The target is acyl-CoA thioester hydrolase from Negativicoccus succinicivorans.

Target sequence: MFSYPVRVRFYHTDGMQVTHHANYILWFEAARVEFFRQAGIPLGDMMRDEIVFPILHVEVDYHHSSYYDDELEVHAKLIKLTRAQIVFAYEIVRPKDGTLIVTGKTKGTFTSVQTGKILRLPMKYYDRLRAMMEPGDSE

Starting antibody Fv, with its heavy chain (HC) and light chain (LC) each numbered sequentially: VH: EVQLVQSGAEVKKPGASVKVSCKASGYTFTNLYIHWVRQAPGQGLEWIGGIYPKYGKAVYRRKFQGRVTMTADTSTSTVYMELSSLRSEDTAVYYCARQGFFGALNVWGQGTLVTVSS VL: DVQVTQSPSSLSASVGDRVTITCRSSQSAETRFGINYLSWYLHKPGKAPQLLIYEGSKRASGVPDRFSGSGSGTDFTLTISSLQPEDFATYYCMQGLTPPFTFGQGTKVEIK

Predicted starting complex, target first:
Amino acid sequence: MFSYPVRVRFYHTDGMQVTHHANYILWFEAARVEFFRQAGIPLGDMMRDEIVFPILHVEVDYHHSSYYDDELEVHAKLIKLTRAQIVFAYEIVRPKDGTLIVTGKTKGTFTSVQTGKILRLPMKYYDRLRAMMEPGDSE
Amino acid sequence: EVQLVQSGAEVKKPGASVKVSCKASGYTFTNLYIHWVRQAPGQGLEWIGGIYPKYGKAVYRRKFQGRVTMTADTSTSTVYMELSSLRSEDTAVYYCARQGFFGALNVWGQGTLVTVSS
Amino acid sequence: DVQVTQSPSSLSASVGDRVTITCRSSQSAETRFGINYLSWYLHKPGKAPQLLIYEGSKRASGVPDRFSGSGSGTDFTLTISSLQPEDFATYYCMQGLTPPFTFGQGTKVEIK
């Protein structure tokens, strides 16, 4: 399980003094990037191979609000991987009281920078990401 | 290998306290909840509470609130559960367990028998 | 608190039998996206509990194919397709969505 720490800053909140809902999606991305780095795939390596992974679908379930100065942990888990598709699940928790704030999923694919077309993820990246999946999460 | 290794069995008198340790290895200790679950003789499993080691923040089941304290020592990768004002019904095997994704307790300690007798 | 109720409380079965245990949660253990925060454990006297099933239906590492989980929301089922001698134990379901985390009362599976 990979975790990204967040402290809710004033600029994350809206006029209701609660975290604006869009920030959770940005925090999913931050956790996803860190997952790749820990798999030995810093984004620079994929960029040099001219590969990007656009997000095709995002799902978010908002269970509870978070507020200015809350300390949150964004957990990310790779739940599906093929050479053309990648799906992450996310949990955002507030450790001080154990509250599950947000859950979500992102579905992405891999495309060539040059053509914009879907490509098959090179085996070196696929194998590294695959090694981080739990057995029950495989296709 | 991910492991949770608990301290040994304890015998206590009513009104005393007990402190059970749970040492973690094989993963990033600070980033996952560690829970405490007990089983009294002839009873089912009962959740006591959980701690997030990075922040030292714990959540307790209401019936234990005020009698239980959970702490973490990140330098030794160890969590502790202290239960005070012991009663005979606190006699149980106490387990620590690590939370994985989706609320599942995926790694368990070997258990610590606490016996409370006069 | 979320109440979790198992059925039956105990059962007797022979090696090779198909065994079914049900678990009902008083509040949904499922997120809007279909993620079930329901897990199943095997527990033998003198041993630590062992995670069998997570997400309502996924087998944990090293768990034999004869164990399967199904269901969603409030109603879940653990099935052992062909009972083996090592499967005589007490089984627990647990909801892990809403603290306090709550276990069912247990189902004891006995030989015969």
């Amino acid at each position: 399980m990979f975790s990204y720490p967040v402290r809710v800053r004033f600029y994350h909140t809206d006029g209701m003094q609660v975290t604006h809902h869009a920030n959770y999606i940005l925090w999913f991305e931050a956790a996803r990037v860190e997952f790749f780095r820990q798999a030995g795939i810093p984004l620079g390596d994929m960029m040099r191979d001219e590969i990007v992974f656009p997000i095709l679908h995002v799902e978010v379930d908002y269970h509870h609000s978070s507020y200015y100065d809350d300390e949150l942990e964004v957990h990310a888990k790779l739940i599906k991987l093929t050479r053309a598709q990648i799906v992450f699940a996310y949990e955002i928790v507030r450790p001080k009281d154990g509250t599950l704030i947000v859950t979500g999923k992102t579905k992405g694919t891999f495309t060539s920078v040059q053509t914009g077309k879907i490509l098959r993820l090179p085996m070196k990246y696929y194998d590294r990401l695959r090694a981080m999946m739990e057995p029950g999460d495989s296709e | 290998e991910v492991q949770l290794v608990q301290s040994g069995a304890e015998v206590k008198k009513p009104g005393a306290s007990v402190k059970v340790s749970c040492k973690a290895s094989g993963y990033t200790f600070t980033n996952l909840y560690i829970h405490w679950v007990r089983q009294a003789p002839g009873q089912g499993l009962e959740w006591i509470g959980g701690i997030y080691p990075k922040y030292g923040k714990a959540v307790y089941r209401r019936k234990f609130q005020g009698r239980v304290t959970m702490t973490a020592d990140t330098s030794t990768s160890t969590v502790y559960m202290e239960l005070s004002s012991l009663r005979s019904e606190d006699t149980a095997v106490y387990y620590c367990a690590r939370q994985g994704f989706f609320g599942a307790l995926n790694v368990w300690g070997q258990g610590t028998l606490v016996t409370v007798s006069s | 608190d979320v109440q979790v109720t198992q059925s039956p409380s105990s059962l007797s079965a022979s090696v090779g039998d198909r065994v079914t245990i049900t678990c009902r949660s008083s509040q949904s253990a499922e997120t809007r996206f279909g993620i079930n925060y329901l897990s199943w454990y095997l527990h033998k006297p003198g041993k630590a509990p062992q995670l069998l099933i997570y997400e309502g239906s996924k087998r944990a590492s090293g768990v034999p194919d004869r164990f399967s989980g199904s269901g969603s929301g409030t109603d879940f089922t653990l099935t052992i397709s062909s009972l083996q001698p090592e499967d005589f134990a007490t089984y627990y379901c647990m909801q892990g969505l809403t603290p306090p985390f709550t276990f069912g009362q247990g189902t004891k599976v006995e030989i015969k």

All structures and outcomes here are computed predictions, plausible but untested by experiment.

What does LC T31->N do to the starting design, our first reference? Predicted affinity falls sharply. The threonine, in CDR-L1, rests against target H63, whereas the mutant cannot be placed reliably on the target. Asparagine may be too polar for this spot.

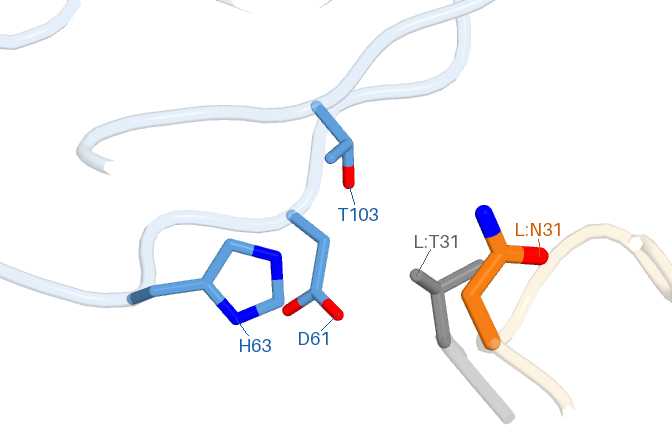
LC T31->N beside target D61, H63 and T103, with the old side chain in gray, the new one in orange and target residues in blue. The close-ups each come from a single predicted structure, whose polar contacts are dashed; only those that persist from model to model count as bonds in the text.

What if HC K54->E reverses a charge in CDR-H2? The mutant scores below the reference. The lysine forms a salt bridge with target E73, and with glutamate no dependable binding pose emerges. Repulsion between the two acids is a likely cause.

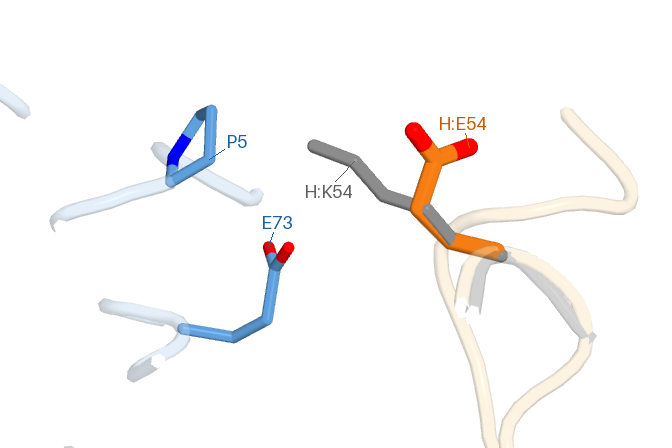
HC K54->E, shown with target P5 and E73.

How does HC L32->Y fare in CDR-H1? It is predicted to improve binding greatly, and this mutant becomes the reference. Leucine simply lies against target M1. Tyrosine keeps that contact and adds hydrogen bonds to the M1 backbone and to target E134, so its pairing of a ring with a hydroxyl seems to suit the site. Nearby, HC Y33 gains packing against target V93, and HC Y52 against target H75.

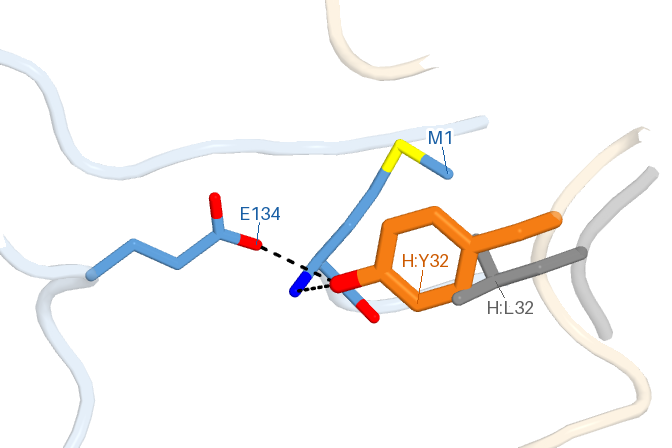
HC L32->Y, shown with target M1 and E134.

Moving to CDR-H3, what would you expect from HC F102->N? It scores far below the reference. There, the phenylalanine's backbone hydrogen-bonds to target E91; the asparagine holds no lasting contact, and the antibody shifts on the target. Either residue could offer the same backbone, so a bulky side chain probably helps hold the loop in position.

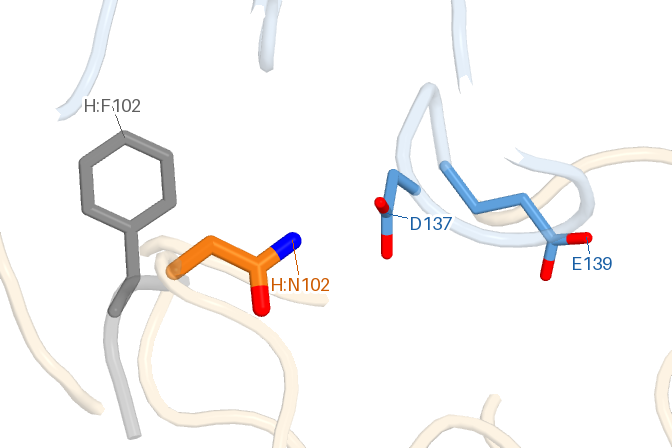
HC F102->N near target D137 and E139, with the reference superposed on the mutant's pose.

Does LC T31->L make a difference? Predicted affinity is essentially unchanged, and threonine stays. Leucine keeps the contact with target H63 and also reaches target T103. Elsewhere, polar contacts with target D137 and E139 appear while LC F33 loses target V60, with no net benefit. Since leucine is tolerated, asparagine's trouble seems to be polarity more than size.

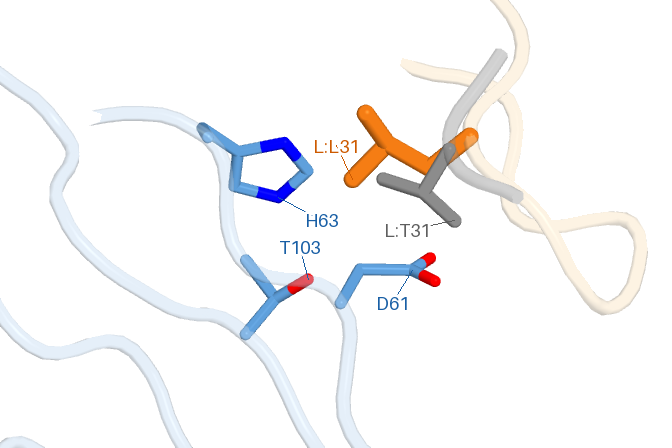
LC T31->L, shown with target D61, H63 and T103.

What happens when LC Y37->R brings a positive charge into CDR-L1? The mutation is expected to hurt. Tyrosine hydrogen-bonds to target E91 and packs against both E91 and target L100. Arginine makes a salt bridge with E91 and still meets L100, but the packing on E91 goes, as does the contact of HC Y55 with target E71. A charge pair apparently cannot replace the fit of the ring.

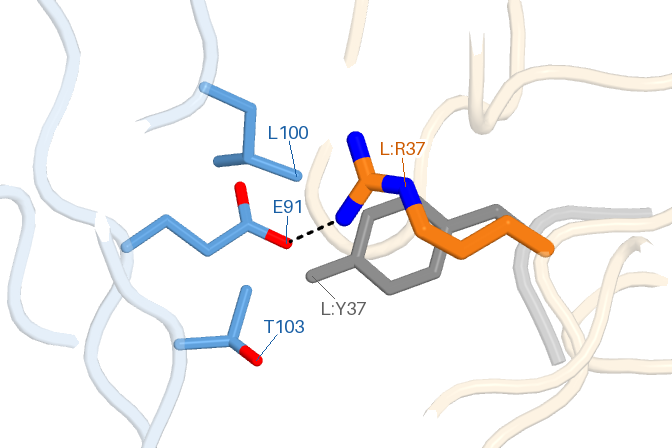
LC Y37->R, shown with target E91, L100 and T103.

And HC F102->W, back in CDR-H3? Predicted affinity rises, making this the new reference. Tryptophan retains the backbone hydrogen bond to target E91 and adds packing against target A89 and E91. Taken with the asparagine mutant, this suggests that the position rewards a broad aromatic surface.

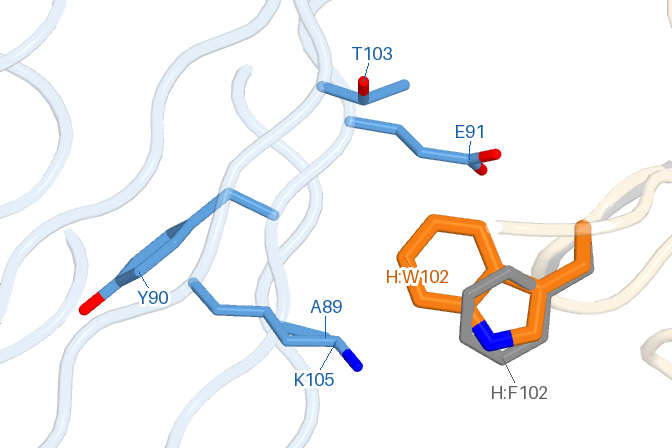
HC F102->W among target A89, Y90, E91, T103 and K105.

How does CDR-H2 respond to HC Y52->G? The mutation is predicted to impair binding severely. Tyrosine lies against target E73, H75 and P95 and hydrogen-bonds to H75, while the glycine mutant finds no convincing pose. Removing the side chain probably leaves a gap and may also loosen the loop.

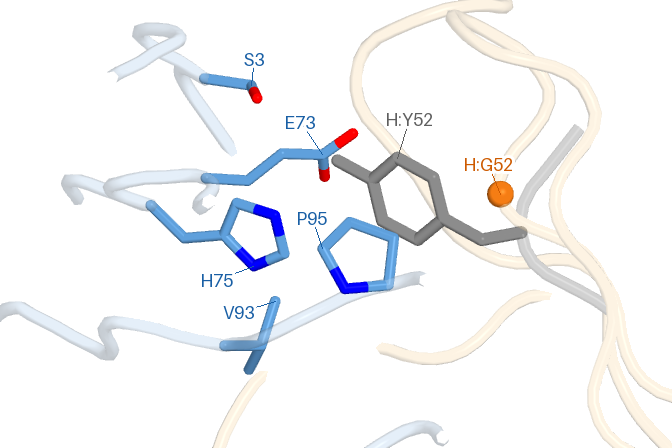
HC Y52->G among target S3, E73, H75, V93 and P95.

What about HC Y55->F in the same loop? It scores about level with the reference, so tyrosine is kept. Phenylalanine still packs against target E73 and P95 but gives up the hydrogen bond to E73 and the contact with target E71. Meanwhile HC Y52 picks up a hydrogen bond to E73, and LC T31 meets target D61 and T103, which may compensate.

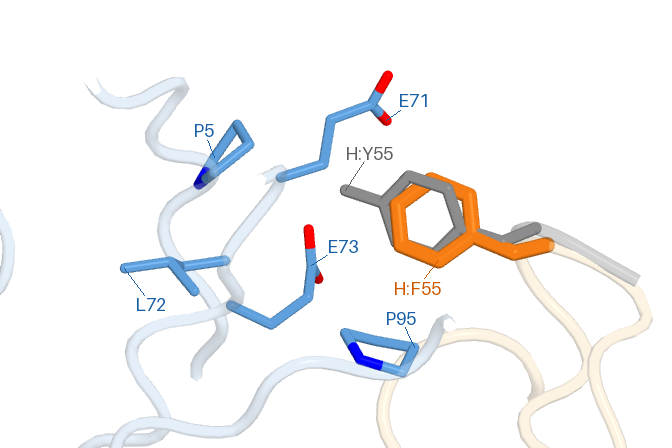
HC Y55->F, shown with target E71, E73 and P95.

Where does HC K54->H land? It scores below the reference. Lysine's packing and salt bridge with target E73 give way to a hydrogen bond. New hydrogen bonds from HC Y52 to E73 and from HC Y55 to the backbone of target L72 do not make up the difference. Histidine is mostly neutral, so both mutants at this position point to a preference for positive charge.

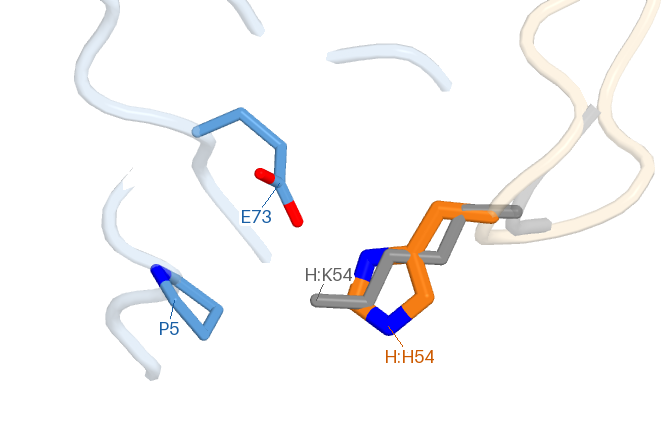
HC K54->H, shown with target P5 and E73.

What follows when HC F101->Y adds a hydroxyl in CDR-H3? Predicted affinity falls steeply. Phenylalanine nestles among target M1, H75, A76, K77, A89, Y90 and E91, but the tyrosine mutant has no trustworthy placement. So enclosed a site may lack the room, or a suitable partner, for a hydroxyl.

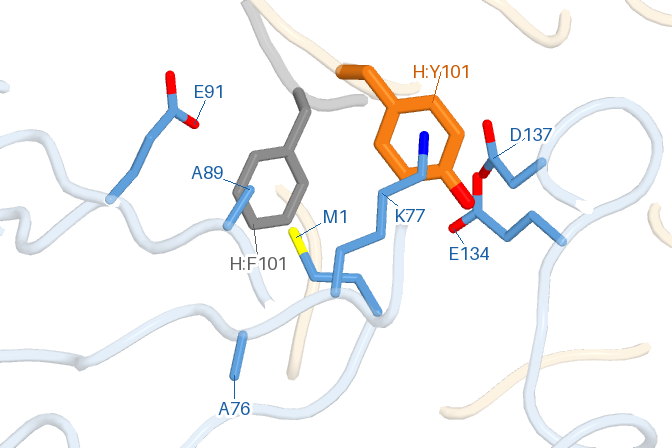
HC F101->Y superposed on the reference's pose, with target residues including M1, A76, K77, A89 and E91.

Which way does HC N31->R go in CDR-H1? It is predicted to impair binding. Asparagine hydrogen-bonds to the backbone of target M1 and touches target S3. Arginine lies along target F2 and S3 without that bond, and HC Y55 loses its contact with target E71. The short amide seems better placed to meet the target's backbone.

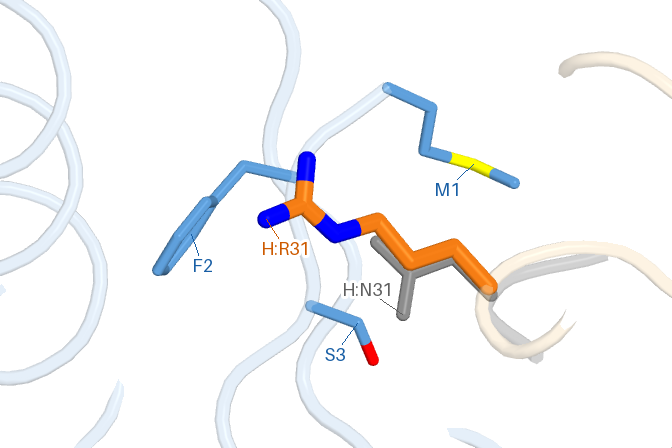
HC N31->R, shown with target M1, F2 and S3.

What does LC I35->D do in CDR-L1? It is expected to help, and the mutant takes over as the reference. Isoleucine packs against target K105, whereas aspartate forms a salt bridge with it, the likely source of the gain. HC W102 also trades its packing on target A89 and E91 for target K77 and I79.

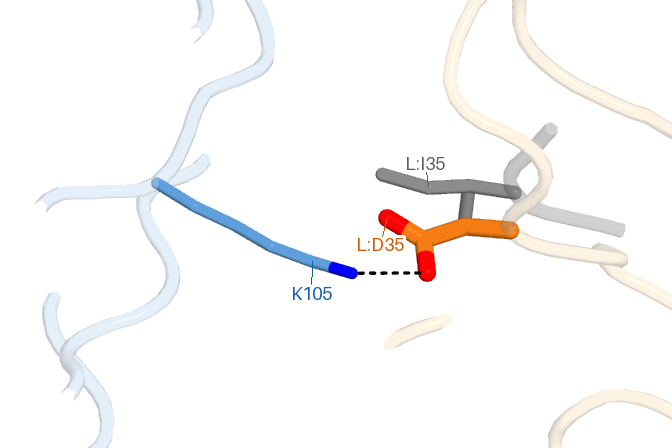
LC I35->D, shown with target K105.

How does HC Y52->G behave in this new background? It again scores far below the reference. This time there is a pose to inspect, and the glycine makes no persistent contact in it. HC Y33 gains packing against target H75, but HC N31 loses its backbone hydrogen bond to H75, and both the HC K54 salt bridge and the HC Y55 hydrogen bond to target E73 disappear. The tyrosine appears to organize its neighbors.

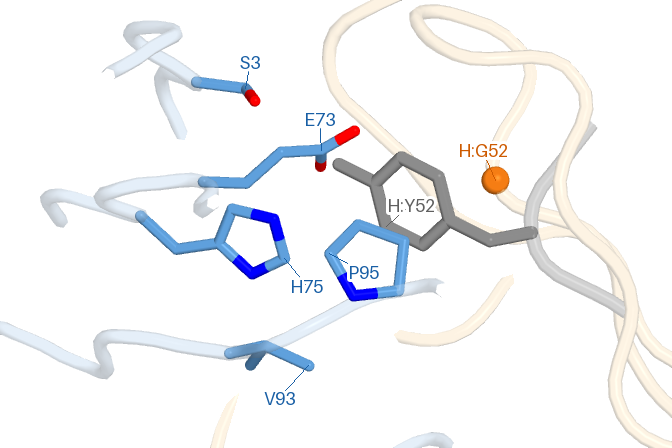
HC Y52->G, shown with target S3, E73, H75, V93 and P95.

And if the mutation is HC Y52->F? Predicted affinity falls, though less than with glycine. The ring still meets target E73 and P95, but neither packs against nor hydrogen-bonds to target H75. HC N31 also loses its backbone bond to H75, while LC R32 gains packing on target D61. Ring and hydroxyl both seem to contribute, and tyrosine stays.

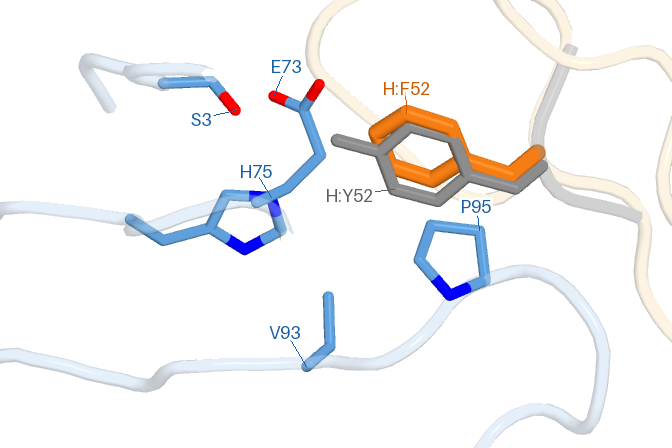
HC Y52->F, shown with target S3, E73, H75, V93 and P95.

The best design of the series carries HC L32->Y + HC F102->W + LC I35->D. It scores far above the start, and its interface is predicted with confidence.

Its sequence: VH: EVQLVQSGAEVKKPGASVKVSCKASGYTFTNYYIHWVRQAPGQGLEWIGGIYPKYGKAVYRRKFQGRVTMTADTSTSTVYMELSSLRSEDTAVYYCARQGFWGALNVWGQGTLVTVSS VL: DVQVTQSPSSLSASVGDRVTITCRSSQSAETRFGDNYLSWYLHKPGKAPQLLIYEGSKRASGVPDRFSGSGSGTDFTLTISSLQPEDFATYYCMQGLTPPFTFGQGTKVEIK

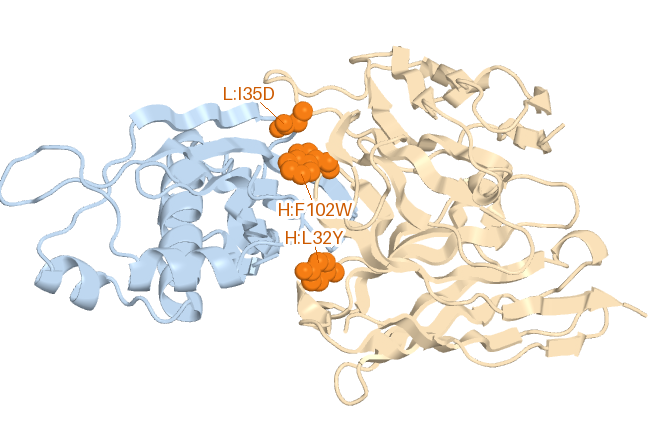
The whole final complex, with the target in pale blue, the binder in pale orange and the side chains that differ from the start as orange spheres.

So what does this target want from a binder? The predictions favor aromatic side chains against its strands and N-terminus: phenylalanine at HC 101 in the site around target A76 and A89, tryptophan at HC 102 by target K77 and I79, and hydrogen-bonding tyrosines at HC 32, HC 52 and LC 37, facing target M1, H75 and E91 respectively. They also favor lysine at HC 54 opposite target E73, aspartate at LC 35 opposite target K105, and asparagine at HC 31 against the target M1 backbone. There is some latitude at HC 55, which accepts phenylalanine, and at LC 31, which accepts leucine.

The predictions weigh most heavily against removing the ring at HC 52 or HC 102, adding a hydroxyl at HC 101, or placing asparagine at LC 31. They also disfavor losing the positive charge at HC 54 or the hydroxyl at HC 52, and putting arginine at HC 31 or LC 37, even where it offers a salt bridge.